Target, a bacterial short-chain alcohol dehydrogenase: MIAHAVASDVSSADGCQAIIEAAAALGGADIFVSNAGTGSNETVAEAPDEKWYSYWDLHVMAAVRLSRSLADQMEVKGGGAMLMNVSICAVQPLWYEPIYNVTKAALLMFGKCLSVEMIKRNIRVNTLNPGLIRTPDWEKTARELAGDGWEDYLQKVADDNADIRRFGTIEELADFCVFLCSPRASYSVGSAYHVDGGMLKTV

Starting binder, a 117-residue nanobody: QWQLVESGGGLVQAGGSLRLSCTASGFIFSLFDMGWYRQTAGNEREWVAFIDKDGTINYADSVKGRFTISRDNAKNTVYLQMNSLKPEDTAVYYCAALHRFSLKLSWGQGTPVTVSS

A model of the two together, with the target as the first chain:
Amino acid sequence: MIAHAVASDVSSADGCQAIIEAAAALGGADIFVSNAGTGSNETVAEAPDEKWYSYWDLHVMAAVRLSRSLADQMEVKGGGAMLMNVSICAVQPLWYEPIYNVTKAALLMFGKCLSVEMIKRNIRVNTLNPGLIRTPDWEKTARELAGDGWEDYLQKVADDNADIRRFGTIEELADFCVFLCSPRASYSVGSAYHVDGGMLKTV
Amino acid sequence: QWQLVESGGGLVQAGGSLRLSCTASGFIFSLFDMGWYRQTAGNEREWVAFIDKDGTINYADSVKGRFTISRDNAKNTVYLQMNSLKPEDTAVYYCAALHRFSLKLSWGQGTPVTVSS
């Protein structure tokens, strides 16, 4: 496996341009996965405007800037696939994070709008809405917060939220990502896919 | 702008007691898991106690039986009752808040505690 890292701030136009140029130098993109993001904690009443703009740049404009230019690279190569990693919180404001929730909802709608245009260029665009996924960040934070009780803490989080009463694995999420970006998902166009162990209660 | 402000620190003799408070503003306190931590000069922060949003509690082995964590959601405050204090408990004490989904810990500025022998 060969990996090429580009250290860049994708919340800025210059940071996105660096990635676009690096992809072109490597022969152009075939698949784009938009995954940059972070949670928030605030009230609407007290959050400064600058925080809203910052999250908009990170969650929405990064996807906008990268997708529109990488689409040109994909089309020259005969098409491609894009996947927007959103969140179940774009559909239901579960653990109240209003800036995160609103900007992820915007990203969800952007993915649909982009799909309408991109399918004409033989580029499929889909969105993924993960729930509780057992990442290294979850484990690190649980250990920091709850000390030796960290495993019991994670189990309680799962019991309280996911119907399946466990976190999903990184592998379970990755398998779905790979399928959606592959030719085997050729009829999956402009759709949102929940991978959340039953956490969402919307239809 | 959210804040965590610790208070209640000071100088106390070994065997004595102190009650620390941490008052939060700028977020919905009842949604957050809370913890107490301490730091001595030249060392990393050490976890002391944790209380989640539902009231589930855990303690570091070094403080079990001597320290009690509690929370009052109506006052946006988490407490640490420290009894049977030892010189080894001397540190700057910090509270922290975690919104589970965001995975962001937010920290107070600390309150110093000195336990004299």

Residues are numbered sequentially along each chain, not by an antibody scheme. All structures and binding effects here are computed, not measured.

The site has a helical side, including target W138, T141, E144, L145, Y153 and K156, and a loop side, including target N41, W95 and Y96. The binder's CDR1 and CDR3 loops reach both, while CDR2 and framework residues Y37 and W47 meet the helical side. Each variant is made from, and compared with, the incumbent: the best design so far.

## Variant 1: L105→F

Would L105→F be expected to strengthen the binder's grip on the target?

Prediction: Yes, it strengthens binding greatly. In CDR3, leucine rests against target E144 alone, whereas phenylalanine also reaches T141 and L145. The larger nonpolar ring probably covers this helix face better, although contacts on the loop side shift too. This variant becomes the incumbent.

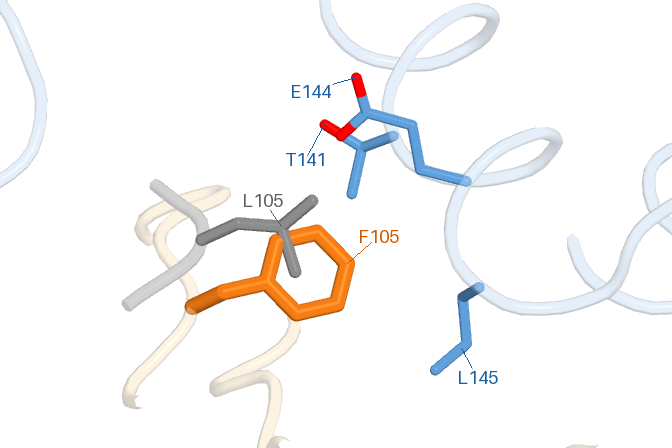
L105→F beside target T141, E144 and L145, with the old side chain gray, the new one orange and target residues blue. The close-ups each come from a single predicted structure, whose polar contacts are dashed; a bond that most other predictions lack is treated as absent in the text.

## Variant 2: F105→Y

How is modelled binding affected by F105→Y?

Prediction: Very negatively. Tyrosine only grazes target T141 and E144 and loses L145. Its added hydroxyl may be hard to accommodate where the plain ring lies. F105 stays.

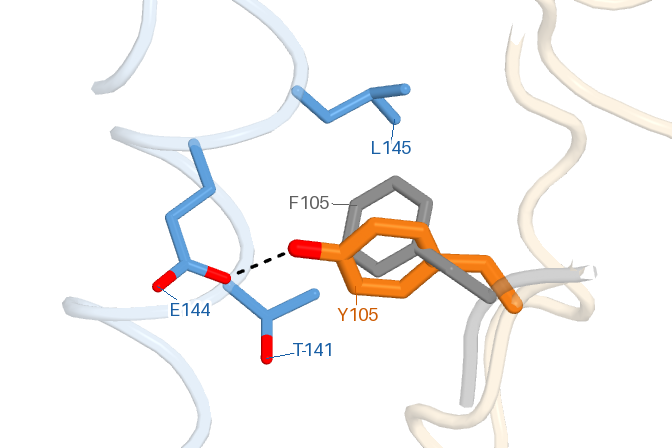
F105→Y beside target T141, E144 and L145.

## Variant 3: F32→H

Does F32→H make a better or a worse predicted binder?

Prediction: Neither; it stays comparable. This CDR1 position trades packing against target Y96 for a hydrogen bond to target N41. Binder W2 and I28 also lose contacts with Y96 while F101 and S102 gain them, so the changes may cancel. The swap is not kept.

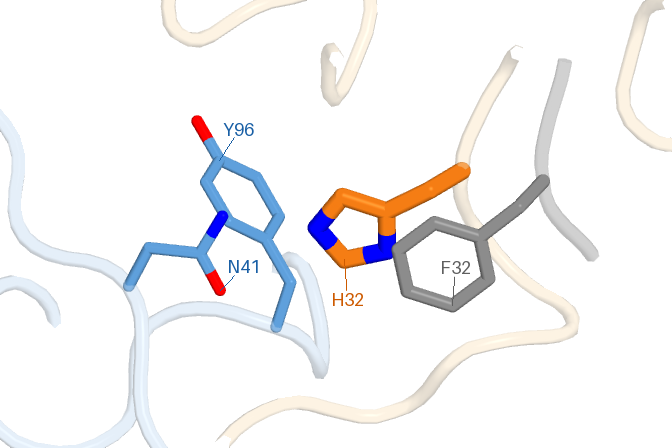
F32→H beside target N41 and Y96.

## Variant 4: T56→V

A quick check on T56→V: gain, loss, or wash?

Prediction: A wash. In CDR2, threonine hardly reaches target K156, while valine, with a methyl in place of the hydroxyl, settles against it. That contact seems too modest to matter alone, and the incumbent stands.

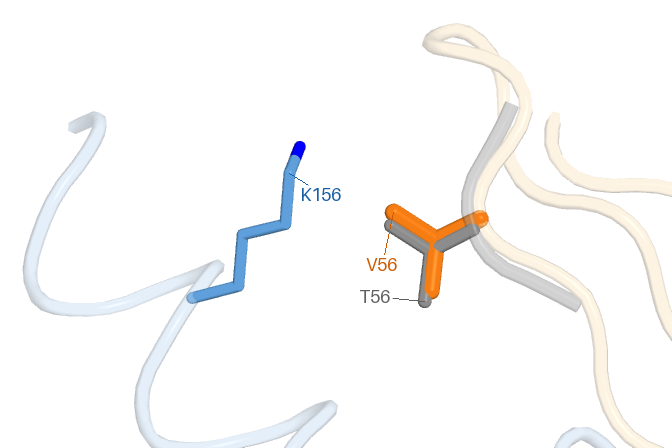
T56→V beside target K156.

## Variant 5: H99→M

What is the impact of H99→M on computed binding strength?

Prediction: It is essentially unaffected. In CDR3, histidine touches target N41 and Y96, and methionine keeps only Y96. The histidine ring appears dispensable, but replacing it brings no advantage, so the incumbent is unchanged.

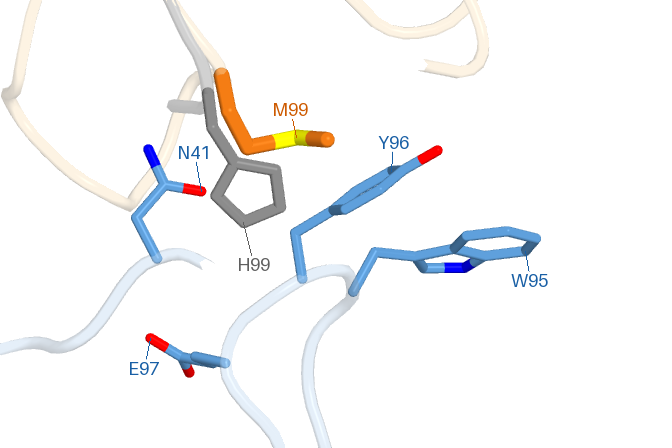
H99→M beside target N41, W95, Y96 and E97.

## Variant 6: D52→Y

Would D52→Y tighten the modelled grip?

Prediction: No, it weakens the grip sharply. The CDR2 aspartate forms a salt bridge with target K156, which a bulky, neutral tyrosine cannot replace. That is a plausible cause, but the variant cannot be placed reliably, so its contacts are unknown. D52 stays.

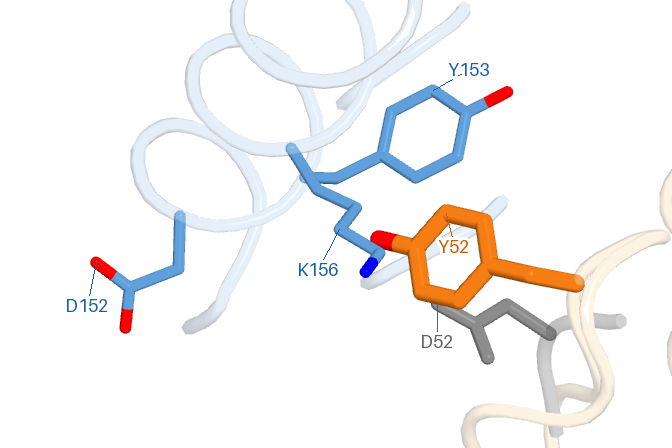
D52→Y beside target D152, Y153 and K156.

## Variant 7: R100→Q

How is predicted binding affected by R100→Q?

Prediction: It isn't, really. This CDR3 position gives up its salt bridge with target D160, but glutamine keeps target V157, adds W138 and hydrogen-bonds to Y153 instead of packing against it. The new contacts may offset the lost charge pair. The incumbent stands.

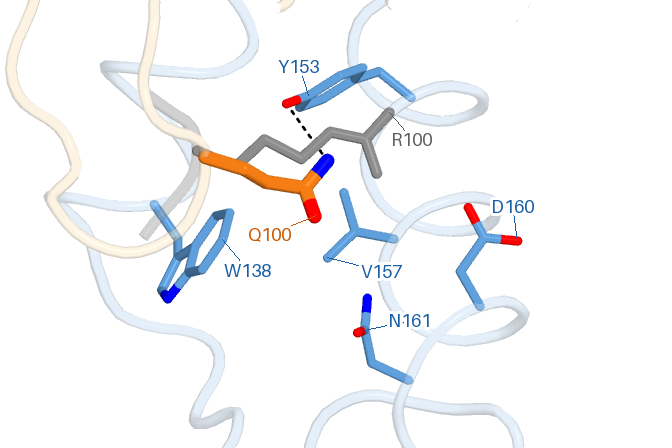
R100→Q beside target W138, Y153, V157 and D160.

## Variant 8: F105→H

Is the binder expected to be better or worse with F105→H?

Prediction: Much worse. Phenylalanine covers target T141, E144 and L145, while the histidine variant gives no trustworthy structure to compare. As with tyrosine, a more polar ring probably suits this patch poorly. F105 stays.

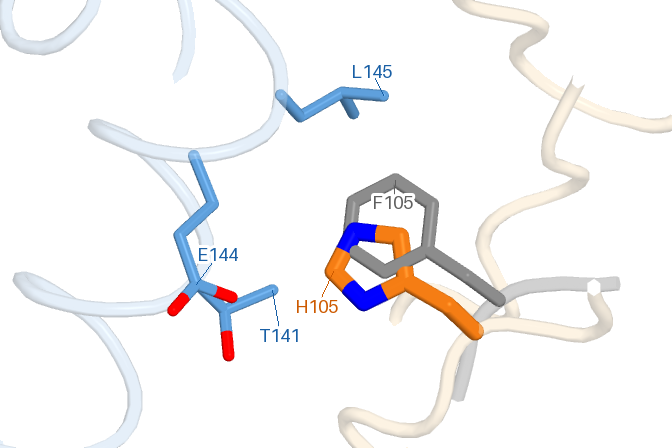
F105→H beside target T141, E144 and L145.

## Variant 9: T56→V/N58→G/H99→Y/R100→V

Taken together, is T56→V/N58→G/H99→Y/R100→V a gain, a loss, or a wash?

Prediction: A gain. In CDR2, V56 leans on target K156, and G58 gives up the asparagine's hydrogen bonds to target D148 and the A146 backbone. In CDR3, Y99 leaves target N41, keeps Y96, and both packs against W95 and hydrogen-bonds to its backbone. Binder V100 drops target V157 and D160 and sits against the aromatic W138 and Y153.

Better nonpolar packing may outweigh the lost polar contacts, but no single swap can take the credit, and T56→V alone is neutral in variant 4. All four pass into the new incumbent.

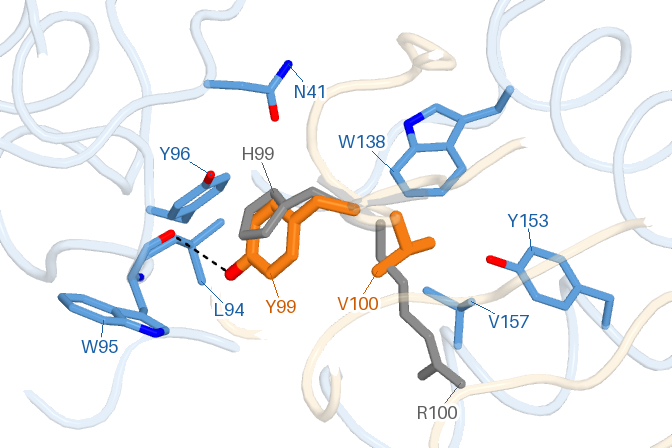
R100→V and H99→Y among target N41, W95, Y96, W138 and Y153.

## Variant 10: I57→T/Y99→H/V100→R/F105→L

What does I57→T/Y99→H/V100→R/F105→L do to computed binding strength?

Prediction: Binding strength falls steeply. Binder position 57, in CDR2, has no lasting target contact either way. The other swaps restore starting residues: H99 hydrogen-bonds to the backbone of target W95 and Y96, R100 regains target D160 but lies near the like-charged K156, and L105 loses target T141 and L145. Variant 1 makes that last loss a likely contributor, though it is not isolated here. None of the swaps is kept.

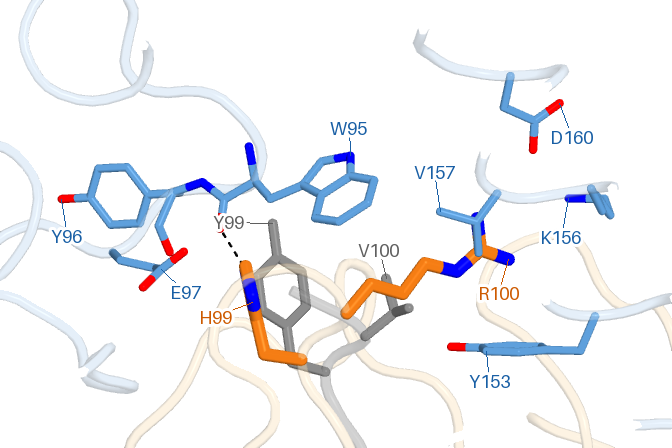
V100→R and Y99→H among target W95, Y96, Y153, K156 and D160.

## Variant 11: S30→R

Would S30→R strengthen the predicted hold on the target?

Prediction: No, binding stays roughly where it was. Neither side chain at this CDR1 position engages the target consistently, so the added charge apparently finds no partner. S30 stays.

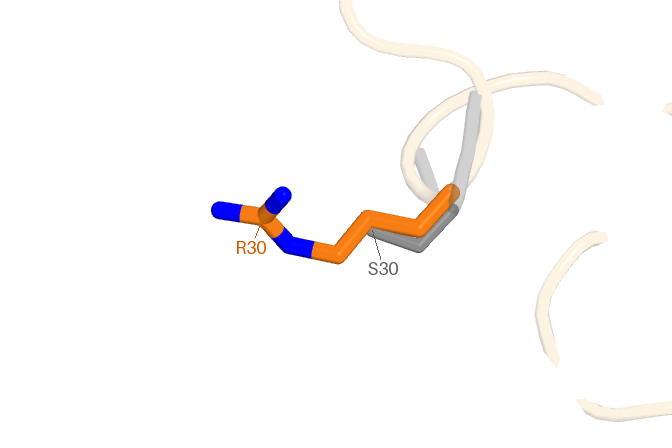
S30→R, with no target residue close enough to draw.

## Variant 12: M34→I

How does modelled binding respond to M34→I?

Prediction: Hardly at all. Both nonpolar side chains merely brush target L145 from CDR1. Elsewhere, binder F32 gains target W95 and binder W2 loses target N41, with no evident net effect. M34 stays.

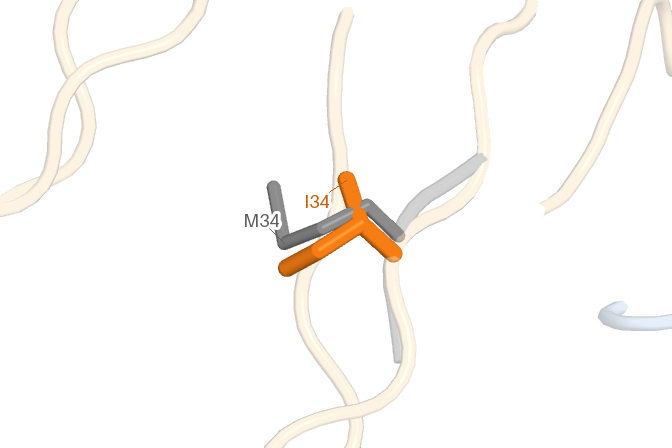
M34→I, with no target residue near enough to show.

## Variant 13: Y99→N

Does Y99→N give a better or a worse predicted binder?

Prediction: Neither; the two are comparable. Asparagine abandons target W95 and Y96 and hydrogen-bonds to target N41, while binder S102 loses its own bond there. Together with variant 5, this suggests that position 99 tolerates quite different side chains. The incumbent keeps Y99.

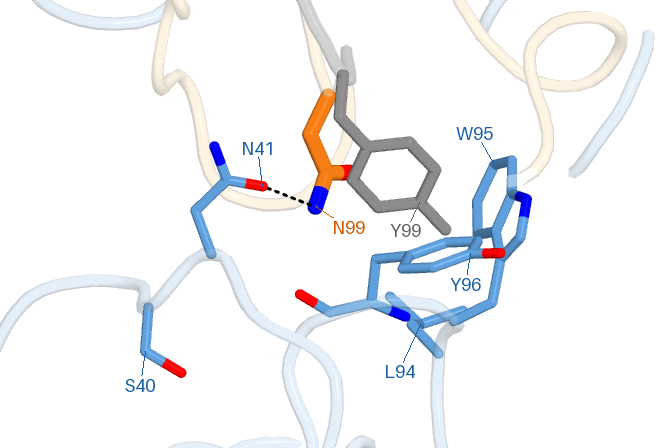
Y99→N beside target N41, W95 and Y96.

## Variant 14: F32→H

F32→H on the present incumbent: gain, loss, or wash?

Prediction: A gain. Histidine keeps the packing against target Y96 that it gives up in variant 3. Around it, binder I28, L31 and Y99 gain contacts with target T43, Y96 and N41, respectively. Binder W2 and F27 let go of target Y96, and binder F101 of target L132.

The two backgrounds differ only by the swaps of variant 9, which may let CDR1 settle differently around the smaller ring. H32 joins the incumbent.

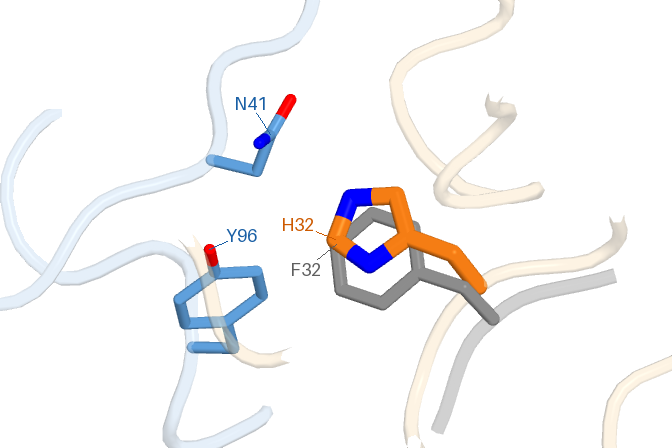
F32→H next to target N41 and Y96.

## Variant 15: I28→T/V100→R/F101→L/F105→L

What is the impact of I28→T/V100→R/F101→L/F105→L on predicted binding strength?

Prediction: It decreases greatly. In CDR1, the smaller, polar T28 loses isoleucine's contacts with target T43, W95 and Y96. In CDR3, R100 trades target W138 for V157 and a salt bridge to D160, again near the positive K156. Binder L101 keeps target L94, W138 and N161 and adds a backbone hydrogen bond to Y96, while binder L105 retains only target E144. Lost packing at binder positions 28 and 105 is a plausible cause, but the effects cannot be separated. The incumbent stands.

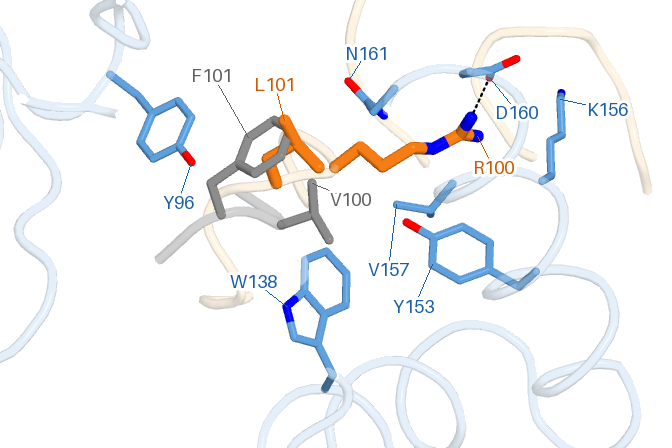
F101→L and V100→R among target Y96, W138, K156, D160 and N161.

## The resulting design

The best design is variant 14, carrying F32→H/T56→V/N58→G/H99→Y/R100→V/L105→F. It is predicted to bind far better than the start, and its interface is modelled with confidence.

Its sequence: QWQLVESGGGLVQAGGSLRLSCTASGFIFSLHDMGWYRQTAGNEREWVAFIDKDGVIGYADSVKGRFTISRDNAKNTVYLQMNSLKPEDTAVYYCAALYVFSLKFSWGQGTPVTVSS

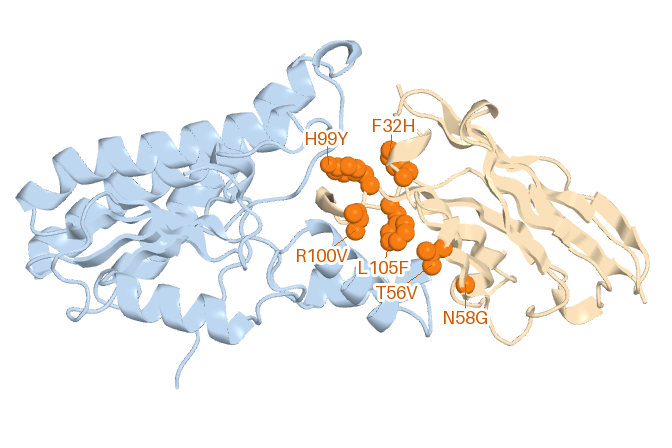
The final complex, with the target pale blue, the binder pale orange and side chains that differ from the start as orange spheres.

## What this target wants

The predictions most clearly favor a large nonpolar ring at binder position 105, against target T141, E144 and L145: phenylalanine does far better than leucine, tyrosine or histidine. They also favor keeping the acidic binder D52 opposite target K156.

On the loop side, the favored design places binder I28, L31 and H32 against target Y96, though histidine helps only with V56, G58, Y99 and V100 present. Those four are supported as a group, with V100 lying against target W138 and Y153. Binder D33, Y37, W47, F50, L98, L103 and K104 also hold the modelled interface, but are untested.

The single swaps tried at binder positions 30, 34, 56, 99 and 100 change little, and a salt bridge to target D160 appears optional. What the predictions advise against is a smaller or more polar side chain at binder position 105, and a bulky neutral one in place of D52.